# A helical minibinder against a DUF5615 protein

Our target is a DUF5615 domain-containing protein from a marine sediment metagenome, and the sequence may cover just one domain of it. The site we are looking at is built mostly from helices and loops, with nonpolar side chains set among charged ones.

Here is the target: MNFLLDENVPISIKDVIHDLGFDVFTLHDFNMLGIQNGEVAKLALKEKAIIITLDSDFLQLNKSLQKKSRVVLIKIHPRDPKKIREILNDNLKKYVSKLNNPCKLIITEDDIILEELS

And here is the starting binder, 82 residues long: EEEEEEEEEEEEDEEEFEYVLDYAEEFFKSIKKKSKKQLPREIRYLKYIIYELEWRLKNASSEDRRRYYKLRYEIEELEKKQ

Predicted starting complex, target first:
């Protein structure tokens, strides 16, 4: 499994994903800081990566990109990096087998919602 | 009781702060050599990293807190020159 971290994801999460046994990249690794969400989604498709983001605007990608994209959205307030780490340590391995096809995995303080798109 | 686990967590938190701080300092050094056109995007990214450091600041050593405040000041000065 390969993951792409959006810019607002704490940089320490890169090591968290790697320690869980997965490949992980940032937009900085691609020298692509500041690109828009549609371009992030296109990069993720090219790299066969699942997007991890804190930005709910990834739920509003155009229909063509939505049907192809695999997105993990962590929607918590405040965006505490230690809580984000705990969420991923607790849940990512459990759900990874369900992230092989286009989907949205939405994790909030109260709920985990998996929306499979195929 | 659970003192050994708490000490390991504190050491890991301190090491994580230093890791993120090292990354931020290296990134900041790299942007000084880049074109003015890229600078707003790079400052925005630094601010996300600074936000993470702010959450972890109480876990930092005294030296690392001093490094953090120095870096934060330097970023603010660089932003003013835009």

Every structure you will hear about is computed, and every outcome reflects how a structure prediction model scores the interface, so nothing is measured.

Two binder helices meet the target. From helix 1, E16 reaches target S12 and R85, V20 and Y23 touch target I11, and F27 rests on target H28 and L33. Helix 2 contributes Y45, Y48, E52 and W55, among others. At each step we mutate the best design so far, the parent, and compare the result with it.

## The face shared by two helices

We begin with F27I+Y48P+E52K, which is far inferior by the score. The model cannot place this binder with confidence. In the parent, E52 hydrogen-bonds to the backbone of target I11 and S12, where lysine cannot act as an acceptor, and proline at 48 could distort helix 2. Both are plausible causes, but we cannot separate the three mutations.

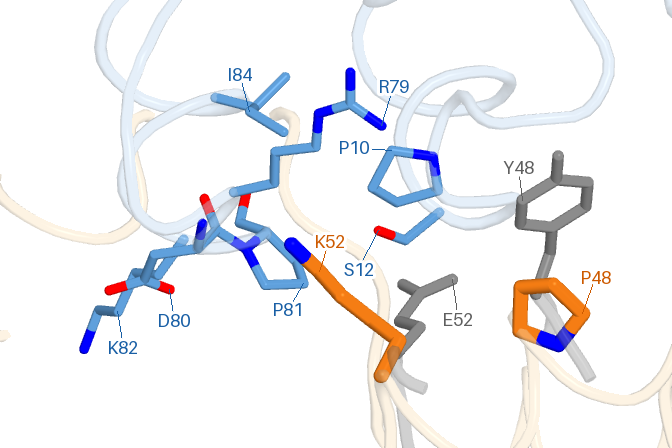
E52K and Y48P laid onto the parent's pose near target P10, S12 and P81, with old side chains gray, new ones orange and target residues blue. In every panel, a dashed line is a polar contact in that particular model; the text follows the consensus of the predictions, so the two can differ.

Now F27T+E42L+Y45F: the score is about level, so the parent stays. Threonine 27 keeps target H28 but loses L33, and leucine 42 only grazes L33, as glutamate did. Phenylalanine 45 still lies against target H28 and L33, trading E7 for I11. The tyrosine hydroxyl seems dispensable, at least in this combination.

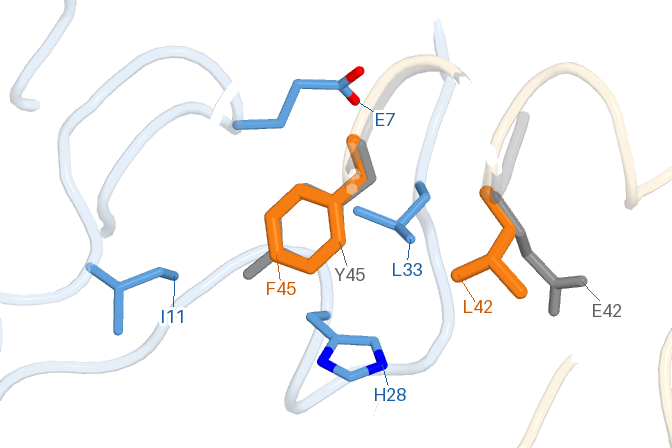
Y45F and E42L with target E7, I11, H28 and L33.

## Along helix 1

With E16V, the design is superior by the score and becomes the parent. Glutamate had a hydrogen bond to target S12 and a salt bridge to R85; valine only brushes them. Binder E12 takes over the bridge to R85, while binder R44 loses its bridge to target E7. Perhaps a small nonpolar residue avoids the cost of partly burying a charge, though the contacts alone do not establish that.

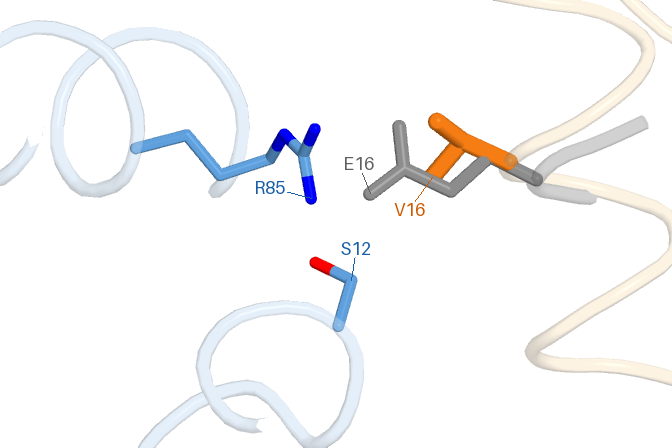
E16V beside target S12 and R85.

S30V comes out inferior, and we set it aside. Neither side chain makes a lasting contact with the target, and binder R44 even regains its bridge to target E7. The contacts leave this result unexplained.

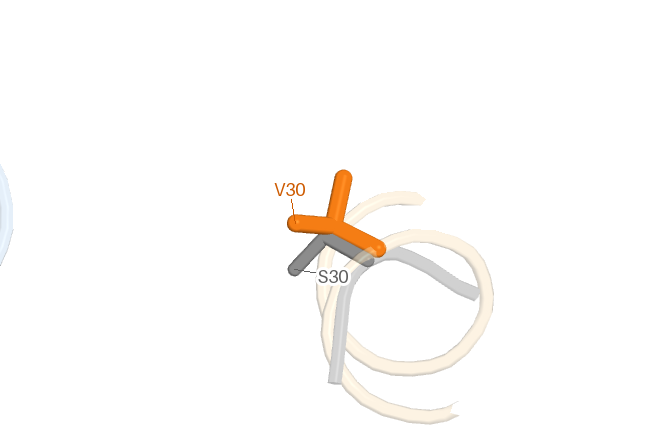
S30V, with no target residue near enough to draw.

## Along helix 2

Next is Y45L, and by the score it is far inferior. Tyrosine lay across target E7, H28 and L33; leucine keeps only the latter two, and binder V20 loses target I11. Remember that phenylalanine also gave up E7, with little consequence. So the likelier explanation is that this spot needs a broad, flat ring, which leucine cannot supply.

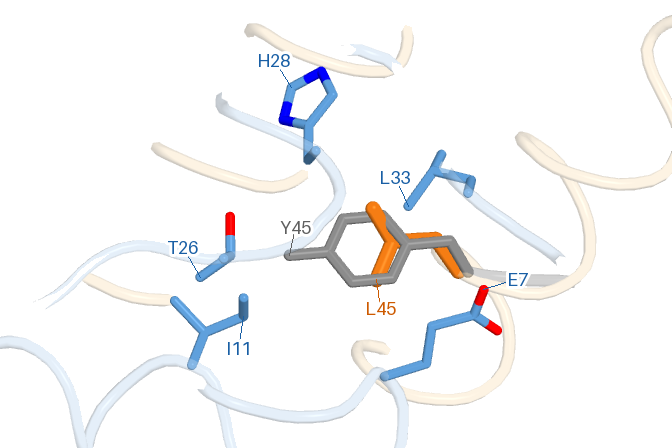
Y45L among target E7, I11, T26, H28 and L33.

R56K leaves the score essentially unchanged and is not kept. The arginine sat near target R85, and the lysine sits near target K82. Either way, one positive charge faces another, which may be why little changes.

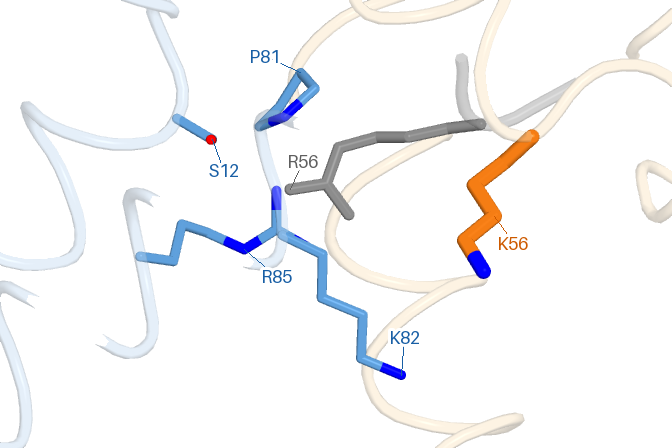
R56K with target S12, P81, K82 and R85.

For E42F, the result is a tie, and the parent stands. The ring settles against target L33, which glutamate hardly reached. An added nonpolar contact, then, need not improve the prediction.

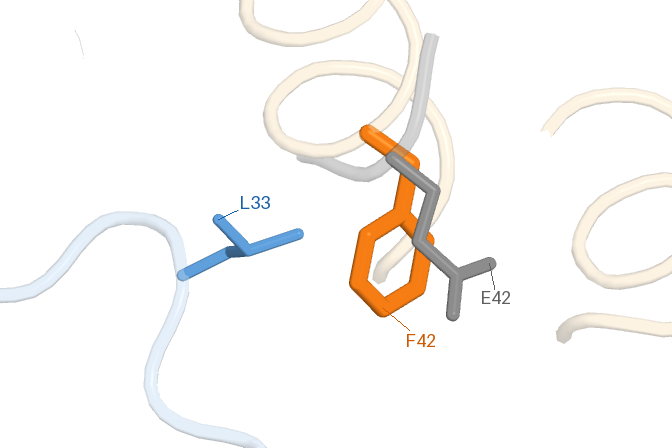
E42F next to target L33.

Take I49M+L57Y+Y69E. This is superior by the score, and all three mutations go forward. Methionine 49 skims target I11 much as isoleucine did, while position 57 and, in helix 3, position 69 have no persistent target contact before or after. Binder R56 now leans on target K82, but the contacts offer no clear cause, and no single mutation can take the credit.

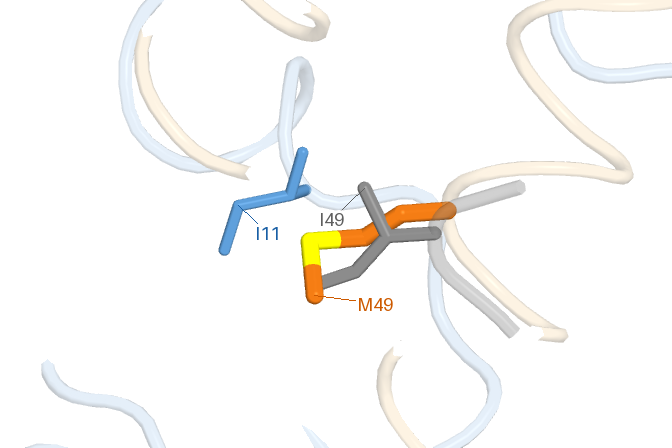
I49M next to target I11.

## Around target S12 and L33

E9R+V16P+E52R proves far inferior and is dropped. No reliable pose emerges. The parent's E9 pairs with target K82, so arginine there could turn attraction into repulsion. Proline can disrupt helix 1, and arginine at 52 cannot accept the backbone hydrogen bonds. Any of these might be responsible.

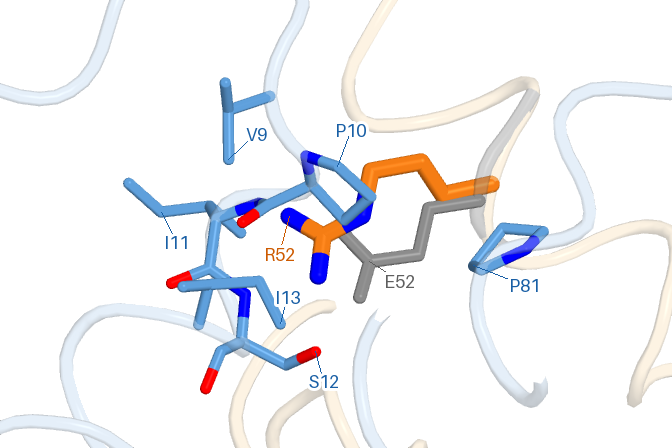
E52R laid onto the parent's pose, with target P10, I11, S12 and P81.

E42D makes no real difference to the score, so we keep the parent. Aspartate, like glutamate, is at the limit of contact with target L33. This looks like a permissive edge position.

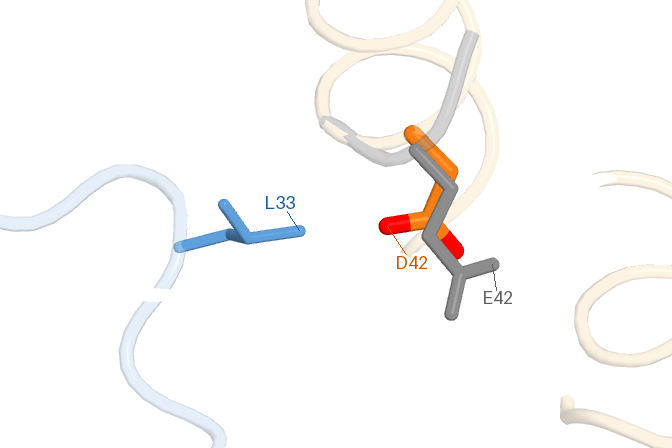
E42D near target L33.

What about F27N? It scores on a par with the parent and is not adopted. Phenylalanine covered target H28 and L33, whereas asparagine just reaches H28. That packing apparently contributes little.

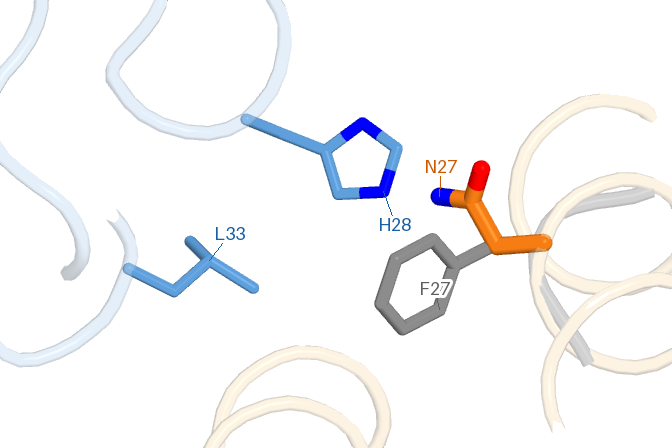
F27N with target H28 and L33.

Then comes R56M, superior by the score and our new parent. Arginine lay against target K82, with its charge close to R85. Methionine only lightly touches R85, and binder V16 now packs against that residue. Since lysine changed little and an uncharged side chain helps, the likely benefit is relief from repulsion.

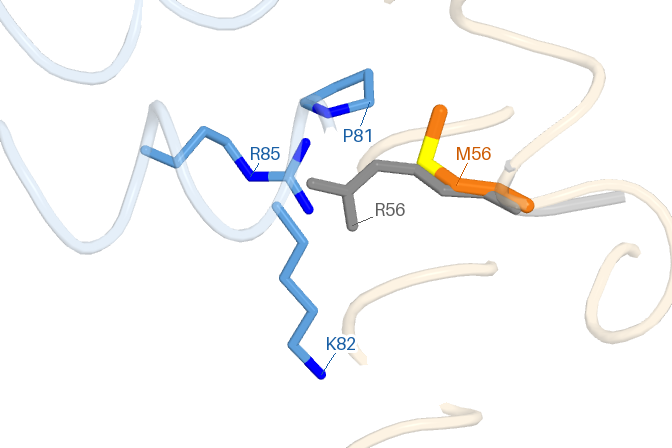
R56M facing target P81, K82 and R85.

The score for E52S is far inferior, and glutamate stays. It fitted against target P10 and P81 while hydrogen-bonding to the I11 and S12 backbone and the S12 side chain. The shorter serine loses those bonds and scarcely meets the prolines. Here we have position 52 changed alone, and the result suggests that glutamate is an anchor.

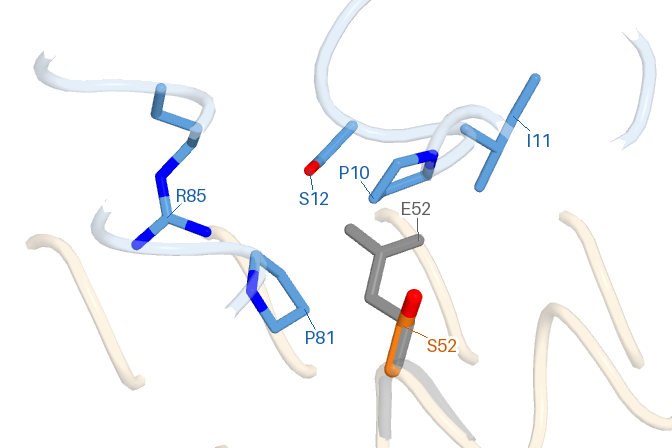
E52S with target P10, I11, S12 and P81.

## The aromatic patch and its surroundings

E4P+S35P+Y48Q ends up about even with the parent, which we retain. The prolines, near the binder's N terminus and in a loop, have no steady target contact, like the residues they replace. Glutamine 48 exchanges tyrosine's packing on target E7 and N8 for a hydrogen bond to the E7 backbone. A ring is apparently optional here.

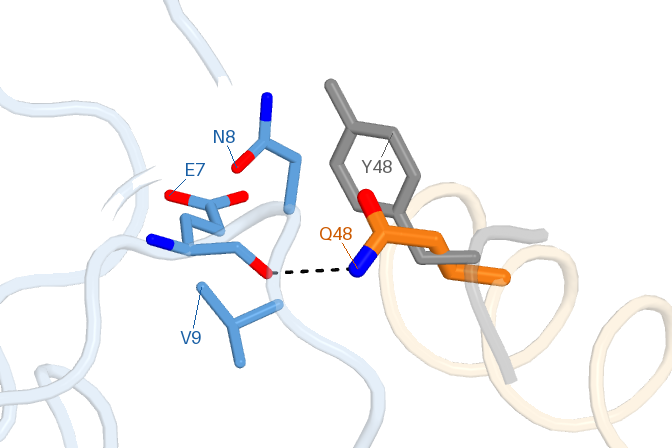
Y48Q beside target E7, N8 and V9.

With E9I+Y45N+Y48F, we get a far inferior score and keep none of it. Isoleucine 9 replaces the salt bridge to target K82 with simple packing, and phenylalanine 48 preserves the contacts with target E7 and N8. Asparagine 45 retains target L33 but loses E7, I11 and H28. Given Y45L, the missing ring is a natural suspect, although the lost bridge may also count.

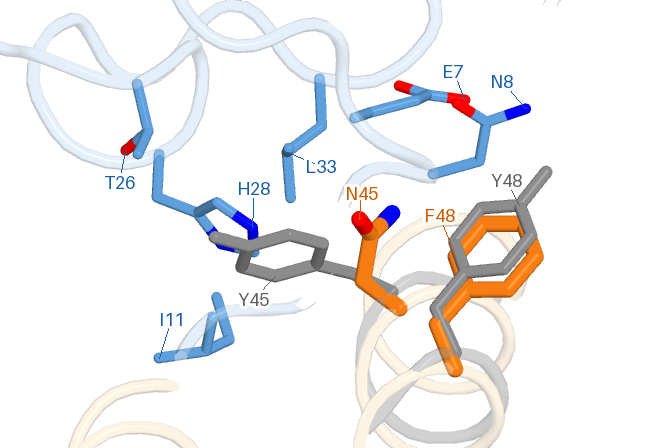
Y45N and Y48F with target E7, N8, I11, H28 and L33.

Y73K scores much as the parent does and goes no further. This helix 3 position makes no regular target contact with either side chain, which fits the flat result.

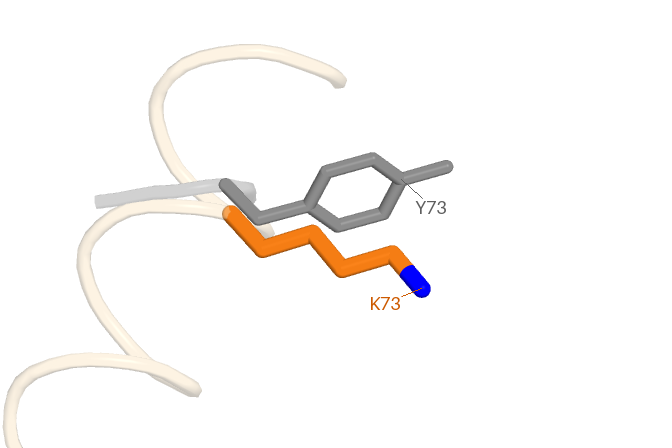
Y73K, with no target residue close enough to show.

F27A, too, leaves the score about where it was, and the parent remains. Alanine gives up target L33 and only grazes H28. As with threonine and asparagine, losing this ring seems to cost little.

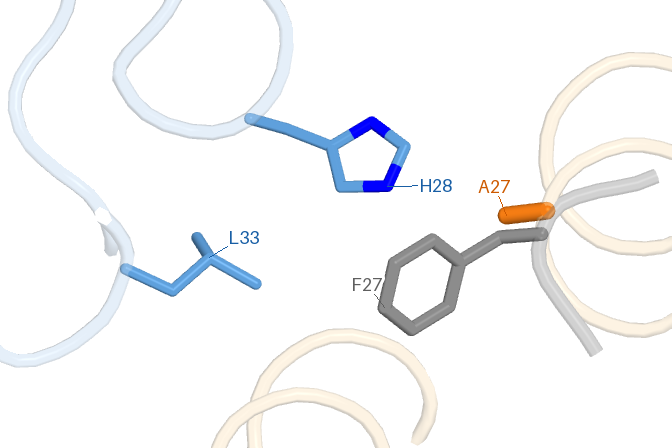
F27A near target H28 and L33.

## What the target wants

The best design overall carries E16V+I49M+R56M+L57Y+Y69E. By the score it is far superior to the start, and its interface is confidently predicted.

Its sequence is: EEEEEEEEEEEEDEEVFEYVLDYAEEFFKSIKKKSKKQLPREIRYLKYMIYELEWMYKNASSEDRRRYEKLRYEIEELEKKQ

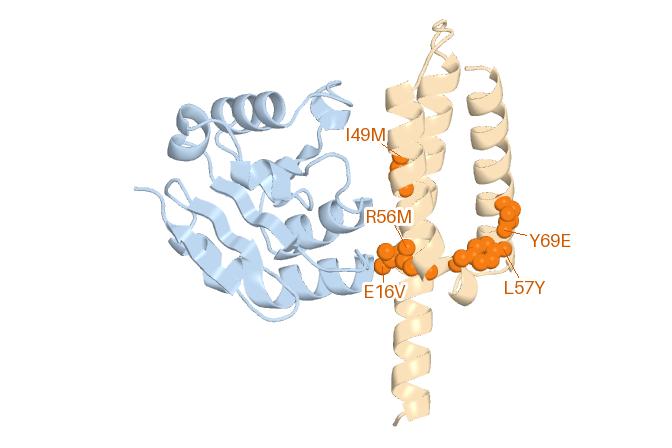
The final complex, target pale blue and binder pale orange, with side chains that differ from the start as orange spheres.

So what do the predictions favor? Above all, they favor glutamate at binder position 52, bonded to the target backbone at I11 and S12, and an aromatic ring at 45, against target I11, H28 and L33. Binder Y19, V20, Y23 and M49 surround target I11, and W55 covers target P78, D80 and P81, though none of these was tested alone.

Near target K82 and R85, the predictions favor uncharged side chains at binder positions 16 and 56, valine and methionine here, with binder E9 and E12 supplying the salt bridges. Positions 27 and 42 tolerate considerable variety, and 48 appears to accept glutamine.

The predictions argue against shortening or reversing the charge of E52, removing the ring at 45, keeping a positive charge at 56, or putting valine at 30. Prolines within the contacting stretches of helix also look risky, although they only ever appeared alongside other mutations.